# Mutating a minibinder against a Corynebacterium septum formation initiator family protein

The target is a septum formation initiator family protein from Corynebacterium, possibly one domain of it.

Target sequence: MSVTSAELDAVEKQLGRRPRGVVEISYRTPDGAPAVIKTTPKLPDGTPFPTLFYLTDPRLTAEASRLEVAHVMKWMESRLAEDEELAEDYQRAHEAFLAERNAMEDLGTDFSGGGMPERVKCLHVLIAYALAKGPDHFRLGTEAVAMAAEHGNLRGIAIPVDWPSCEGLGIDLDDFDFSNAEK

Starting binder: QRLNLSDEQLENLHDEYRVPKGVTPERAKTEDFFRDAAEMIVEAQEGRDATEEEIDDVARRLRRLLQ

Structure prediction before any mutation:
Amino acid sequence: MSVTSAELDAVEKQLGRRPRGVVEISYRTPDGAPAVIKTTPKLPDGTPFPTLFYLTDPRLTAEASRLEVAHVMKWMESRLAEDEELAEDYQRAHEAFLAERNAMEDLGTDFSGGGMPERVKCLHVLIAYALAKGPDHFRLGTEAVAMAAEHGNLRGIAIPVDWPSCEGLGIDLDDFDFSNAEK
Amino acid sequence: QRLNLSDEQLENLHDEYRVPKGVTPERAKTEDFFRDAAEMIVEAQEGRDATEEEIDDVARRLRRLLQ
Repeated sequence: MSVTSAELDAVEKQLGRRPRGVVEISYRTPDGAPAVIKTTPKLPDGTPFPTLFYLTDPRLTAEASRLEVAHVMKWMESRLAEDEELAEDYQRAHEAFLAERNAMEDLGTDFSGGGMPERVKCLHVLIAYALAKGPDHFRLGTEAVAMAAEHGNLRGIAIPVDWPSCEGLGIDLDDFDFSNAEK
Repeated sequence: QRLNLSDEQLENLHDEYRVPKGVTPERAKTEDFFRDAAEMIVEAQEGRDATEEEIDDVARRLRRLLQ
């Protein structure tokens, strides 16, 4: 099933330019906006572009950036080093990501996105992937979306009402310094 | 060979990486973002971590193209 012209037009408005290589809308917000697109492993000119899942809703992209400024990625990465179950969970997410991308076209690389399986390098990729796959897919993705929902007040707006809460995941947002996130 | 990209391909990749981060074209021309984009481009194209030399080289090239 292909993406409609109306859907592409909506994504174009969100991005400020025409999206390239769109295969589907993988997630729509509760308020009806497209928010994650699935993209081809290569751009139209043949250049590798391995991102696969791509955030388009500006409320989500802005909040992902705020979480990054608050050092959430370093916090997640340090936990990967100390928690074997979390690392194994993230490894499974990485492998599933590669399998989905390779079903469209094999790029000949184990590089997925967002720093998987051992690093956390882009919360935008992790949030897109988690929203595309649901709250049971991988723990770090579930955590990133929950943090965006609570800090960004996006529950029921850009993020599903029934997504796990930070409290339910054992996360206290007061542990993070958002004072520099206005950039 | 590995990062054997035309100027047009590199500009397109820079634009593809700025958009999901919510970065305007103007803010995408900062040194910090040129380096972030360079790292992402090298890693995506080479399938491994970028070296500092690679990041410096690609960021410099992006700066020349987009100034």

All structures and binding outcomes here are computed, not measured.

## Step 1: E16→Y/K21→S/E43→K

Benchmarked against the starting design, our first incumbent, E16→Y/K21→S/E43→K ranks far lower for predicted binding. The original residues all form salt bridges: E16 with target R17 and R20, K21 with target E68, and E43 with target K121. The variant cannot be placed reliably, and no single mutation can be blamed.

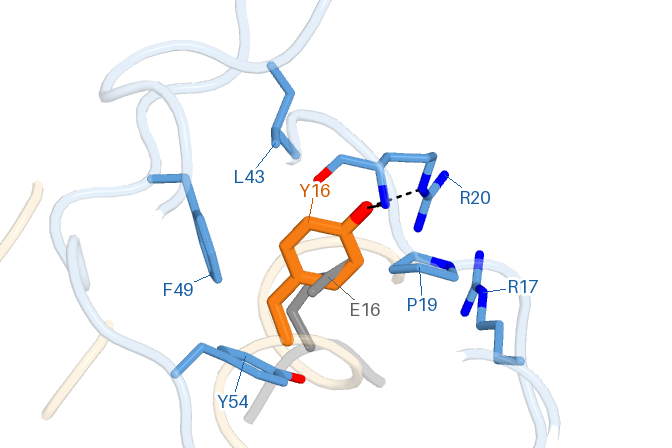
E16→Y near target R17, R20, F49 and Y54, with the old side chain gray, the new one orange and target residues blue. Throughout, dashed lines are the polar contacts of just the one model drawn; the text counts only contacts that most of the models share.

## Step 2: E43→V

With E43→V present, the binder's hold is predicted to loosen sharply. E43, in helix 3, rests against target F111 and pairs with target K121. Valine is short and uncharged, and leaves no dependable binding mode, suggesting that glutamate's reach and charge anchor this helix.

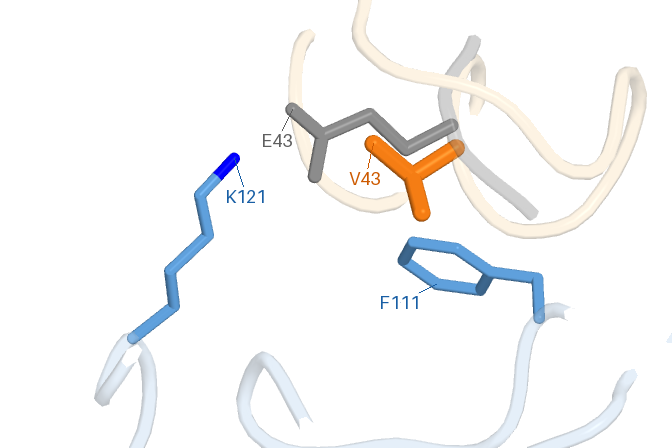
E43→V, laid onto the earlier design's pose, beside target F111 and K121.

## Step 3: E16→L

The binder carrying E16→L roughly matches the incumbent in modelled binding and is not kept. In helix 1, leucine gives up the salt bridges and the hydrogen bonds to target Y54, but still lies against target R20, L43 and F49 as the pose shifts. Nonpolar contact may be enough here.

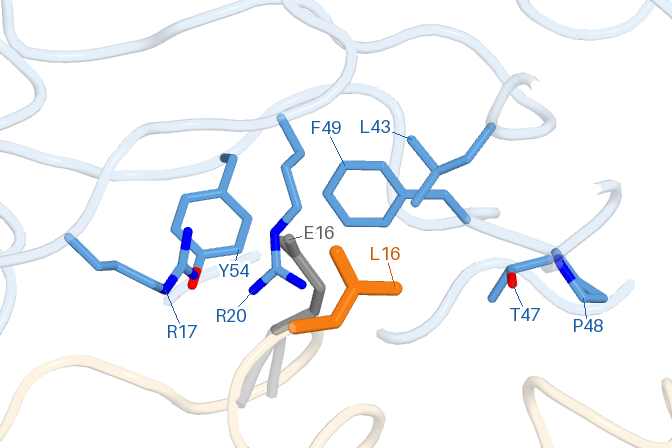
E16→L among target R17, R20, L43, F49 and Y54.

## Step 4: D15→E/R27→Q/E43→N

D15→E/R27→Q/E43→N versus the incumbent: predicted binding far worse. Originally D15 pairs with target R17, while R27 in helix 2 only grazes target K183. The variant has no trustworthy placement. Losing E43's charge is a plausible cause, given step 2, but is not isolated.

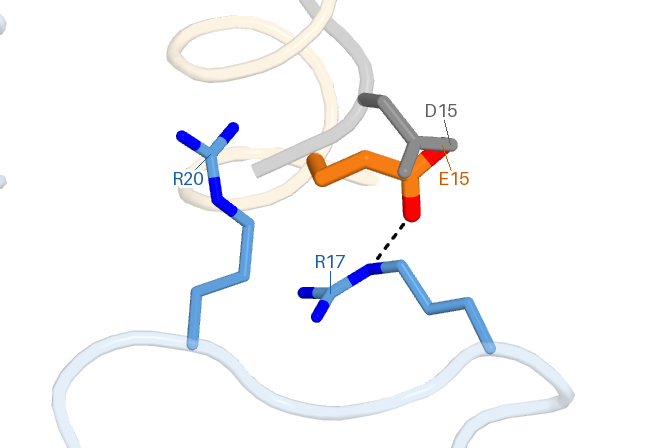
D15→E beside target R17 and R20.

## Step 5: K21→H/E43→Y/G47→M

Against the incumbent, K21→H/E43→Y/G47→M ranks far lower for computed binding. It removes the charged partners of target E68 and K121 and adds bulk at a loop glycine near target T109 and F111. The resulting complex is too uncertain to show new contacts.

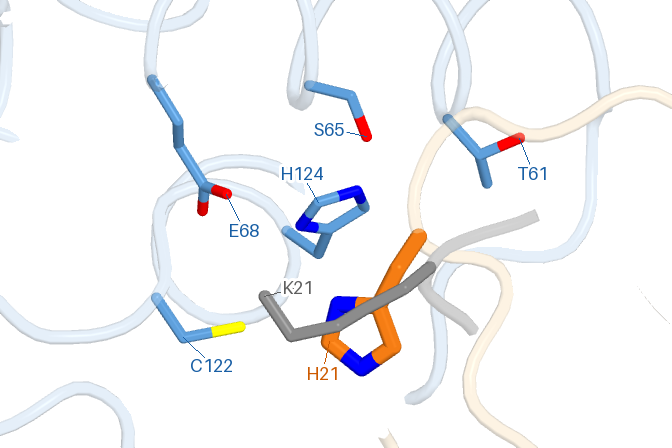
K21→H near target S65, E68, C122 and H124.

## Step 6: V19→I/P20→Q/D49→E

Provided V19→I/P20→Q/D49→E is present, the hold is expected to tighten greatly, and this variant becomes the incumbent. In helix 1, I19 keeps valine's contacts with target L15, R17 and Y54 using a larger side chain. Where P20 leaned on target Y54, Q20 touches and hydrogen-bonds to target T51. The longer loop residue E49 bridges to target R119 as well as K121. Any of the three could contribute.

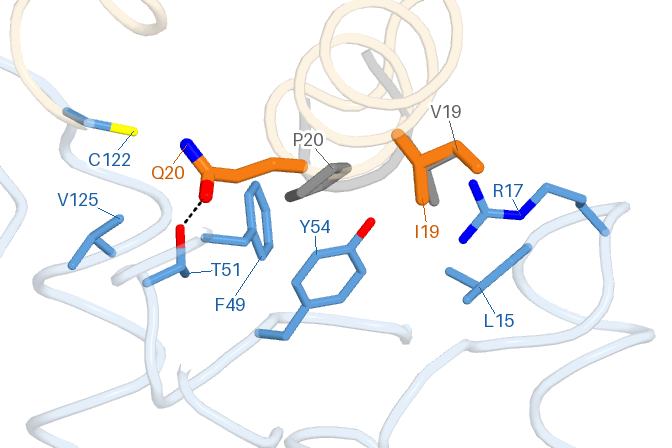
P20→Q and V19→I with target L15, R17, T51 and Y54.

## Step 7: E16→Q/K21→F/E49→P

Carrying E16→Q/K21→F/E49→P, the binder underperforms the incumbent in predicted binding. All three positions lose their salt bridges. Q16 hydrogen-bonds to target R17, F21 stays against target C122 without pairing with E68, and P49 makes no lasting contact. The combined loss of charge pairing may explain the decline.

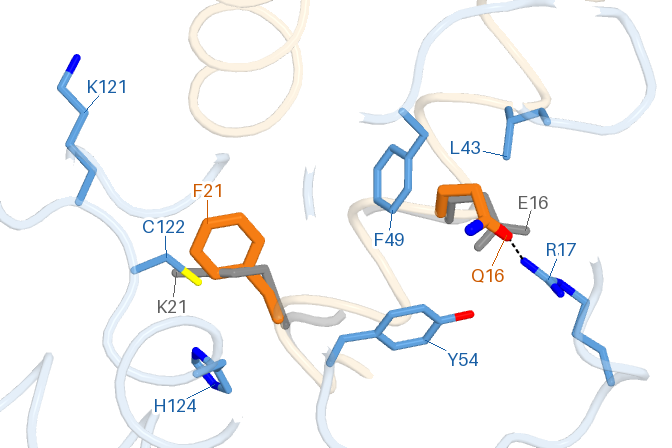
E16→Q and K21→F with target R17, F49, C122 and H124.

## Step 8: E16→V

E16→V versus the incumbent: predicted binding about equivalent, so E16 stays. Valine loses the bridges to target R17 and R20, but sits against target F49 and Y54 and keeps the backbone hydrogen bond to the latter. As with leucine, hydrophobic contact seems to compensate.

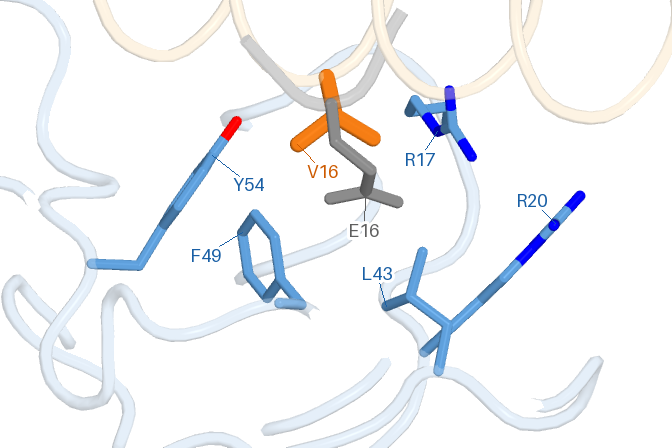
E16→V near target R17, R20, F49 and Y54.

## Step 9: S6→T/N12→D/K21→H

Benchmarked against the incumbent, S6→T/N12→D/K21→H ranks about equally for predicted binding and is set aside. Position 6 has no steady contact either way. Unlike the loosely engaged N12, D12 pairs with target R20, though close to the like charge of target D45. H21 stays against target C122 and H124 but loses the E68 bridge. Gains and losses may cancel.

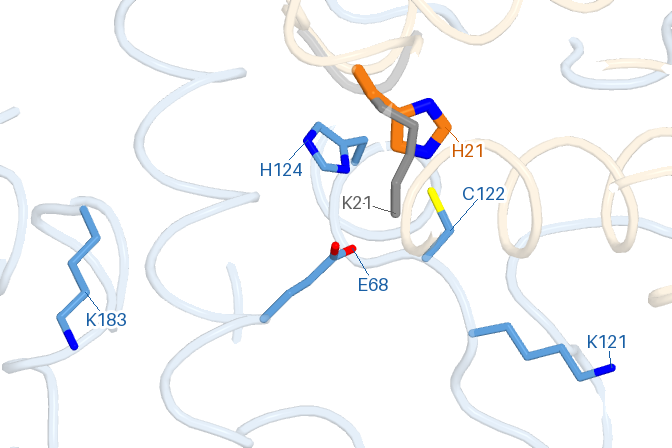
K21→H beside target E68, C122 and H124.

## Step 10: E16→Y

With E16→Y alone, the hold is expected to stay about the same, and the incumbent stands. Tyrosine forfeits the salt bridges but lies against target R20, L43 and F49. This tolerance points to the other mutations as the trouble in step 1, although the background has since changed.

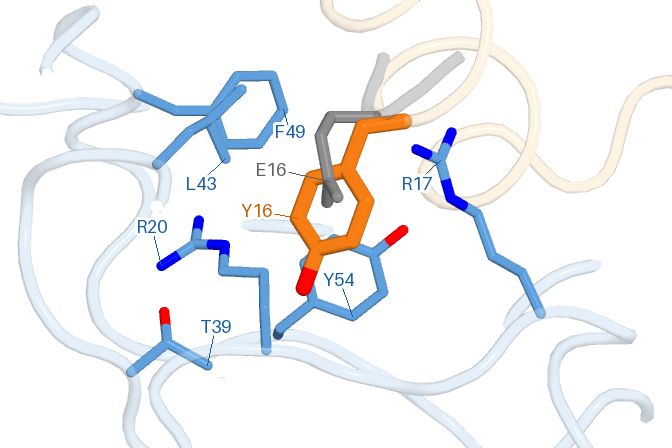
E16→Y among target R20, L43, F49 and Y54.

## Step 11: L5→F/I19→K/E39→R

The binder carrying L5→F/I19→K/E39→R falls far short of the incumbent in modelled binding. F5 settles against target T47, which leucine only brushed. K19 loses isoleucine's contacts with target L15 and Y54 and puts a positive charge beside target R17. In helix 3, R39 turns a salt bridge with target K121 into another like-charge encounter. Repulsion at either site is a likely cost.

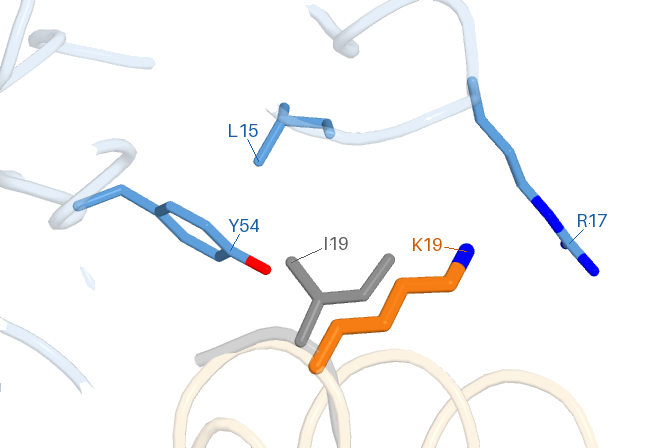
I19→K with target L15, R17 and Y54.

## Step 12: Q45→F

Q45→F versus the incumbent: computed binding about equivalent, mutation not kept. In helix 3, glutamine touches target P48 and hydrogen-bonds to its backbone. Phenylalanine instead covers target T47 and P48, apparently an even trade.

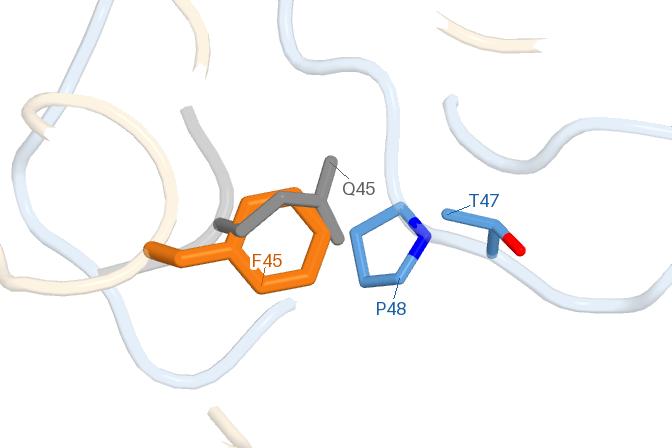
Q45→F against target T47 and P48.

## Step 13: S6→T

Compared with the incumbent, S6→T ranks higher for predicted binding and is carried forward. Neither residue at this loop position contacts the target steadily. Elsewhere, binder Q9, E16 and Q20 gain packing against target T47, Y54 and C122, respectively, while some hydrogen bonds disappear. The effect may be indirect; the contacts do not clearly explain it.

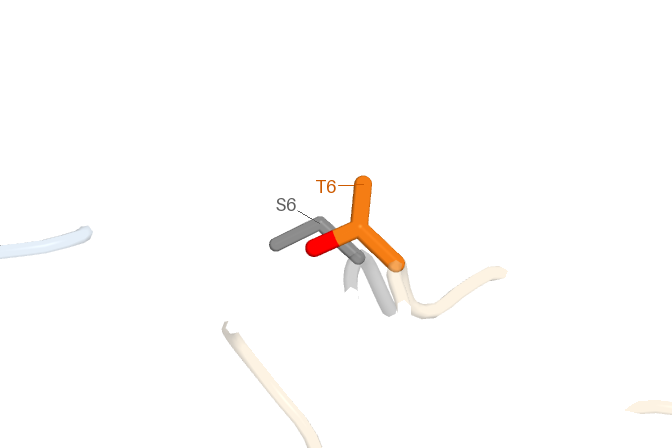
S6→T, with no target residue close enough to draw.

## Step 14: G22→D

Once G22→D is present, the hold is predicted to loosen. The loop glycine scarcely reaches target T61, whereas aspartate rests on it, and binder Q20 loses contact with target C122 and V125. The loop may need glycine's small size or flexibility to seat its neighbours.

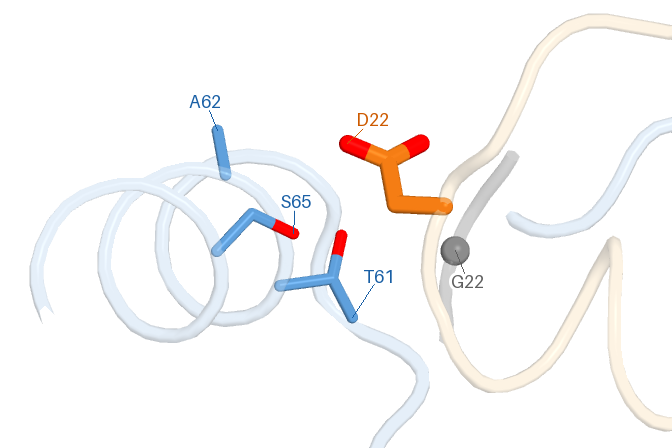
G22→D near target T61, A62 and S65.

## Step 15: E49→P

The binder carrying E49→P roughly matches the incumbent in predicted binding, and E49 stays. Proline abandons the salt bridges to target R119 and K121 without replacing them. They therefore seem dispensable, which hints that positions 19 and 20 mattered more in step 6.

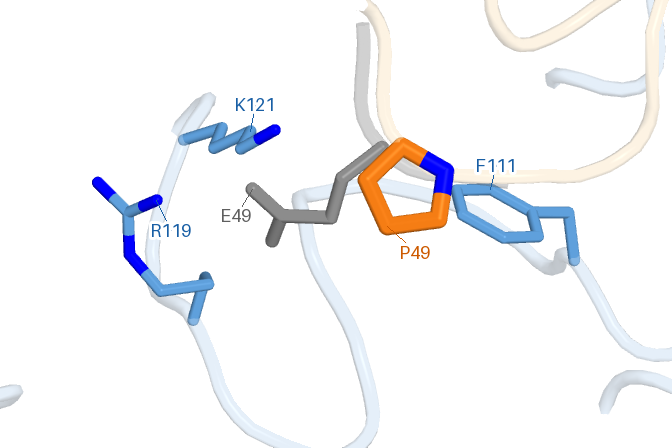
E49→P near target F111, R119 and K121.

## Step 16: D15→Y/E43→Y/G47→F

D15→Y/E43→Y/G47→F versus the incumbent: modelled binding far worse. Every ring finds target surface: Y15 on R17, Y43 on F111, G115 and K121, and F47 on T109 and F111. However, the salt bridges from binder D15 and E43 are gone, and aromatic packing apparently cannot replace them.

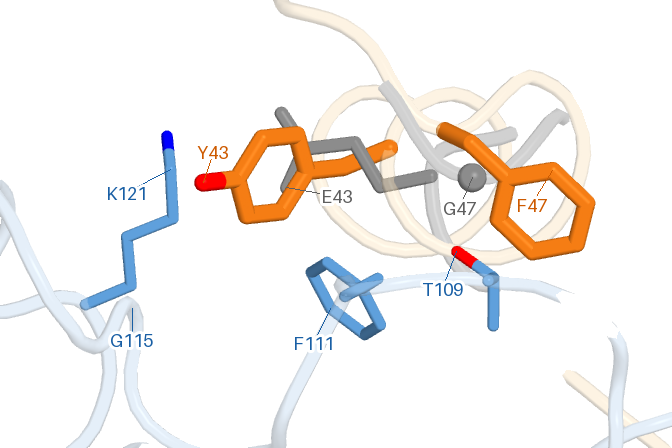
E43→Y and G47→F with target T109, F111, G115 and K121.

## Step 17: D15→A

Benchmarked against the incumbent, D15→A ranks lower for predicted binding. Alanine loses the salt bridge to target R17 and makes no lasting contact, while neighbouring binder E16 disengages from target Y54. The aspartate probably helps position helix 1.

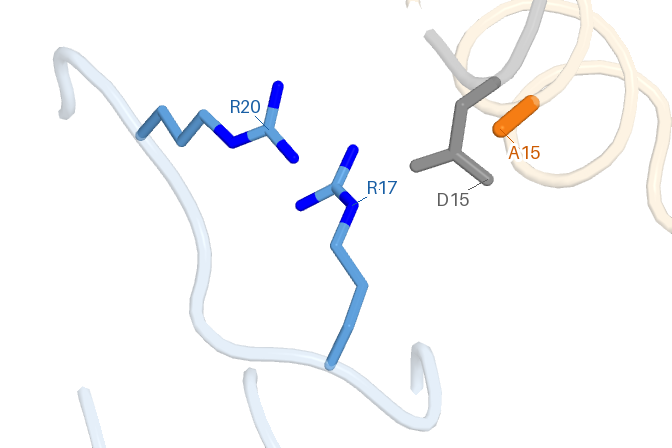
D15→A beside target R17 and R20.

## Step 18: K21→H/M40→F/Q45→M

With K21→H/M40→F/Q45→M present, the hold is expected to loosen greatly. H21 loses the bridge to target E68, and M45 the hydrogen bond to target P48's backbone. In helix 3, F40 extends methionine's contacts with target F49 and P50 to T51, F111 and G113, while binder Q20 leaves target C122 and V125. Since steps 9 and 12 tolerate changes at 21 and 45, crowding by F40 is plausible, though untested alone.

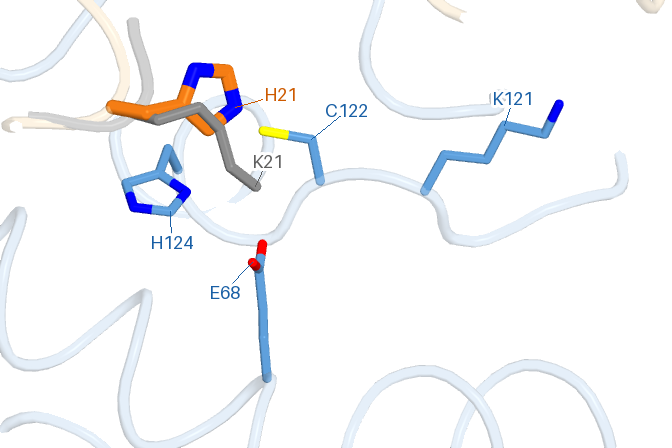
K21→H with target E68, K121, C122 and H124.

## Final design

The best design is the step 13 incumbent, S6→T/V19→I/P20→Q/D49→E, predicted to bind far better than the start.

Final binder: QRLNLTDEQLENLHDEYRIQKGVTPERAKTEDFFRDAAEMIVEAQEGREATEEEIDDVARRLRRLLQ

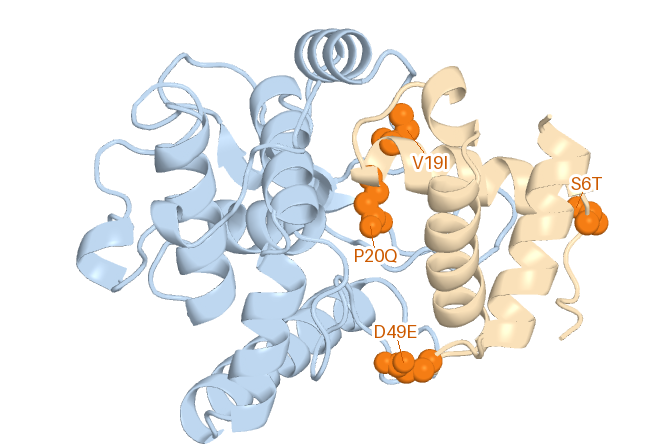
The final complex, with the target pale blue, the binder pale orange and side chains that differ from the start as orange spheres.

## What the target wants

The predictions favor acidic binder residues facing the target's basic ones. The clearest cases are E43, against target K121 and F111, and D15, against target R17. E39 fits the pattern but is never changed alone.

They also favor hydrophobic I19 by target L15 and Y54 together with polar Q20 at target T51, and threonine at loop position 6. K21 complements target E68, though its own contribution is unresolved. Position 16 accepts glutamate, leucine, valine or tyrosine against target F49, position 45 accepts glutamine or phenylalanine, and position 49 can lose its charge.

The predictions argue against replacing E43 or D15, putting aspartate at 22 and, less certainly, adding positive charge at 19 or 39 or a ring at 40. Extra contact alone does not ensure better predicted binding.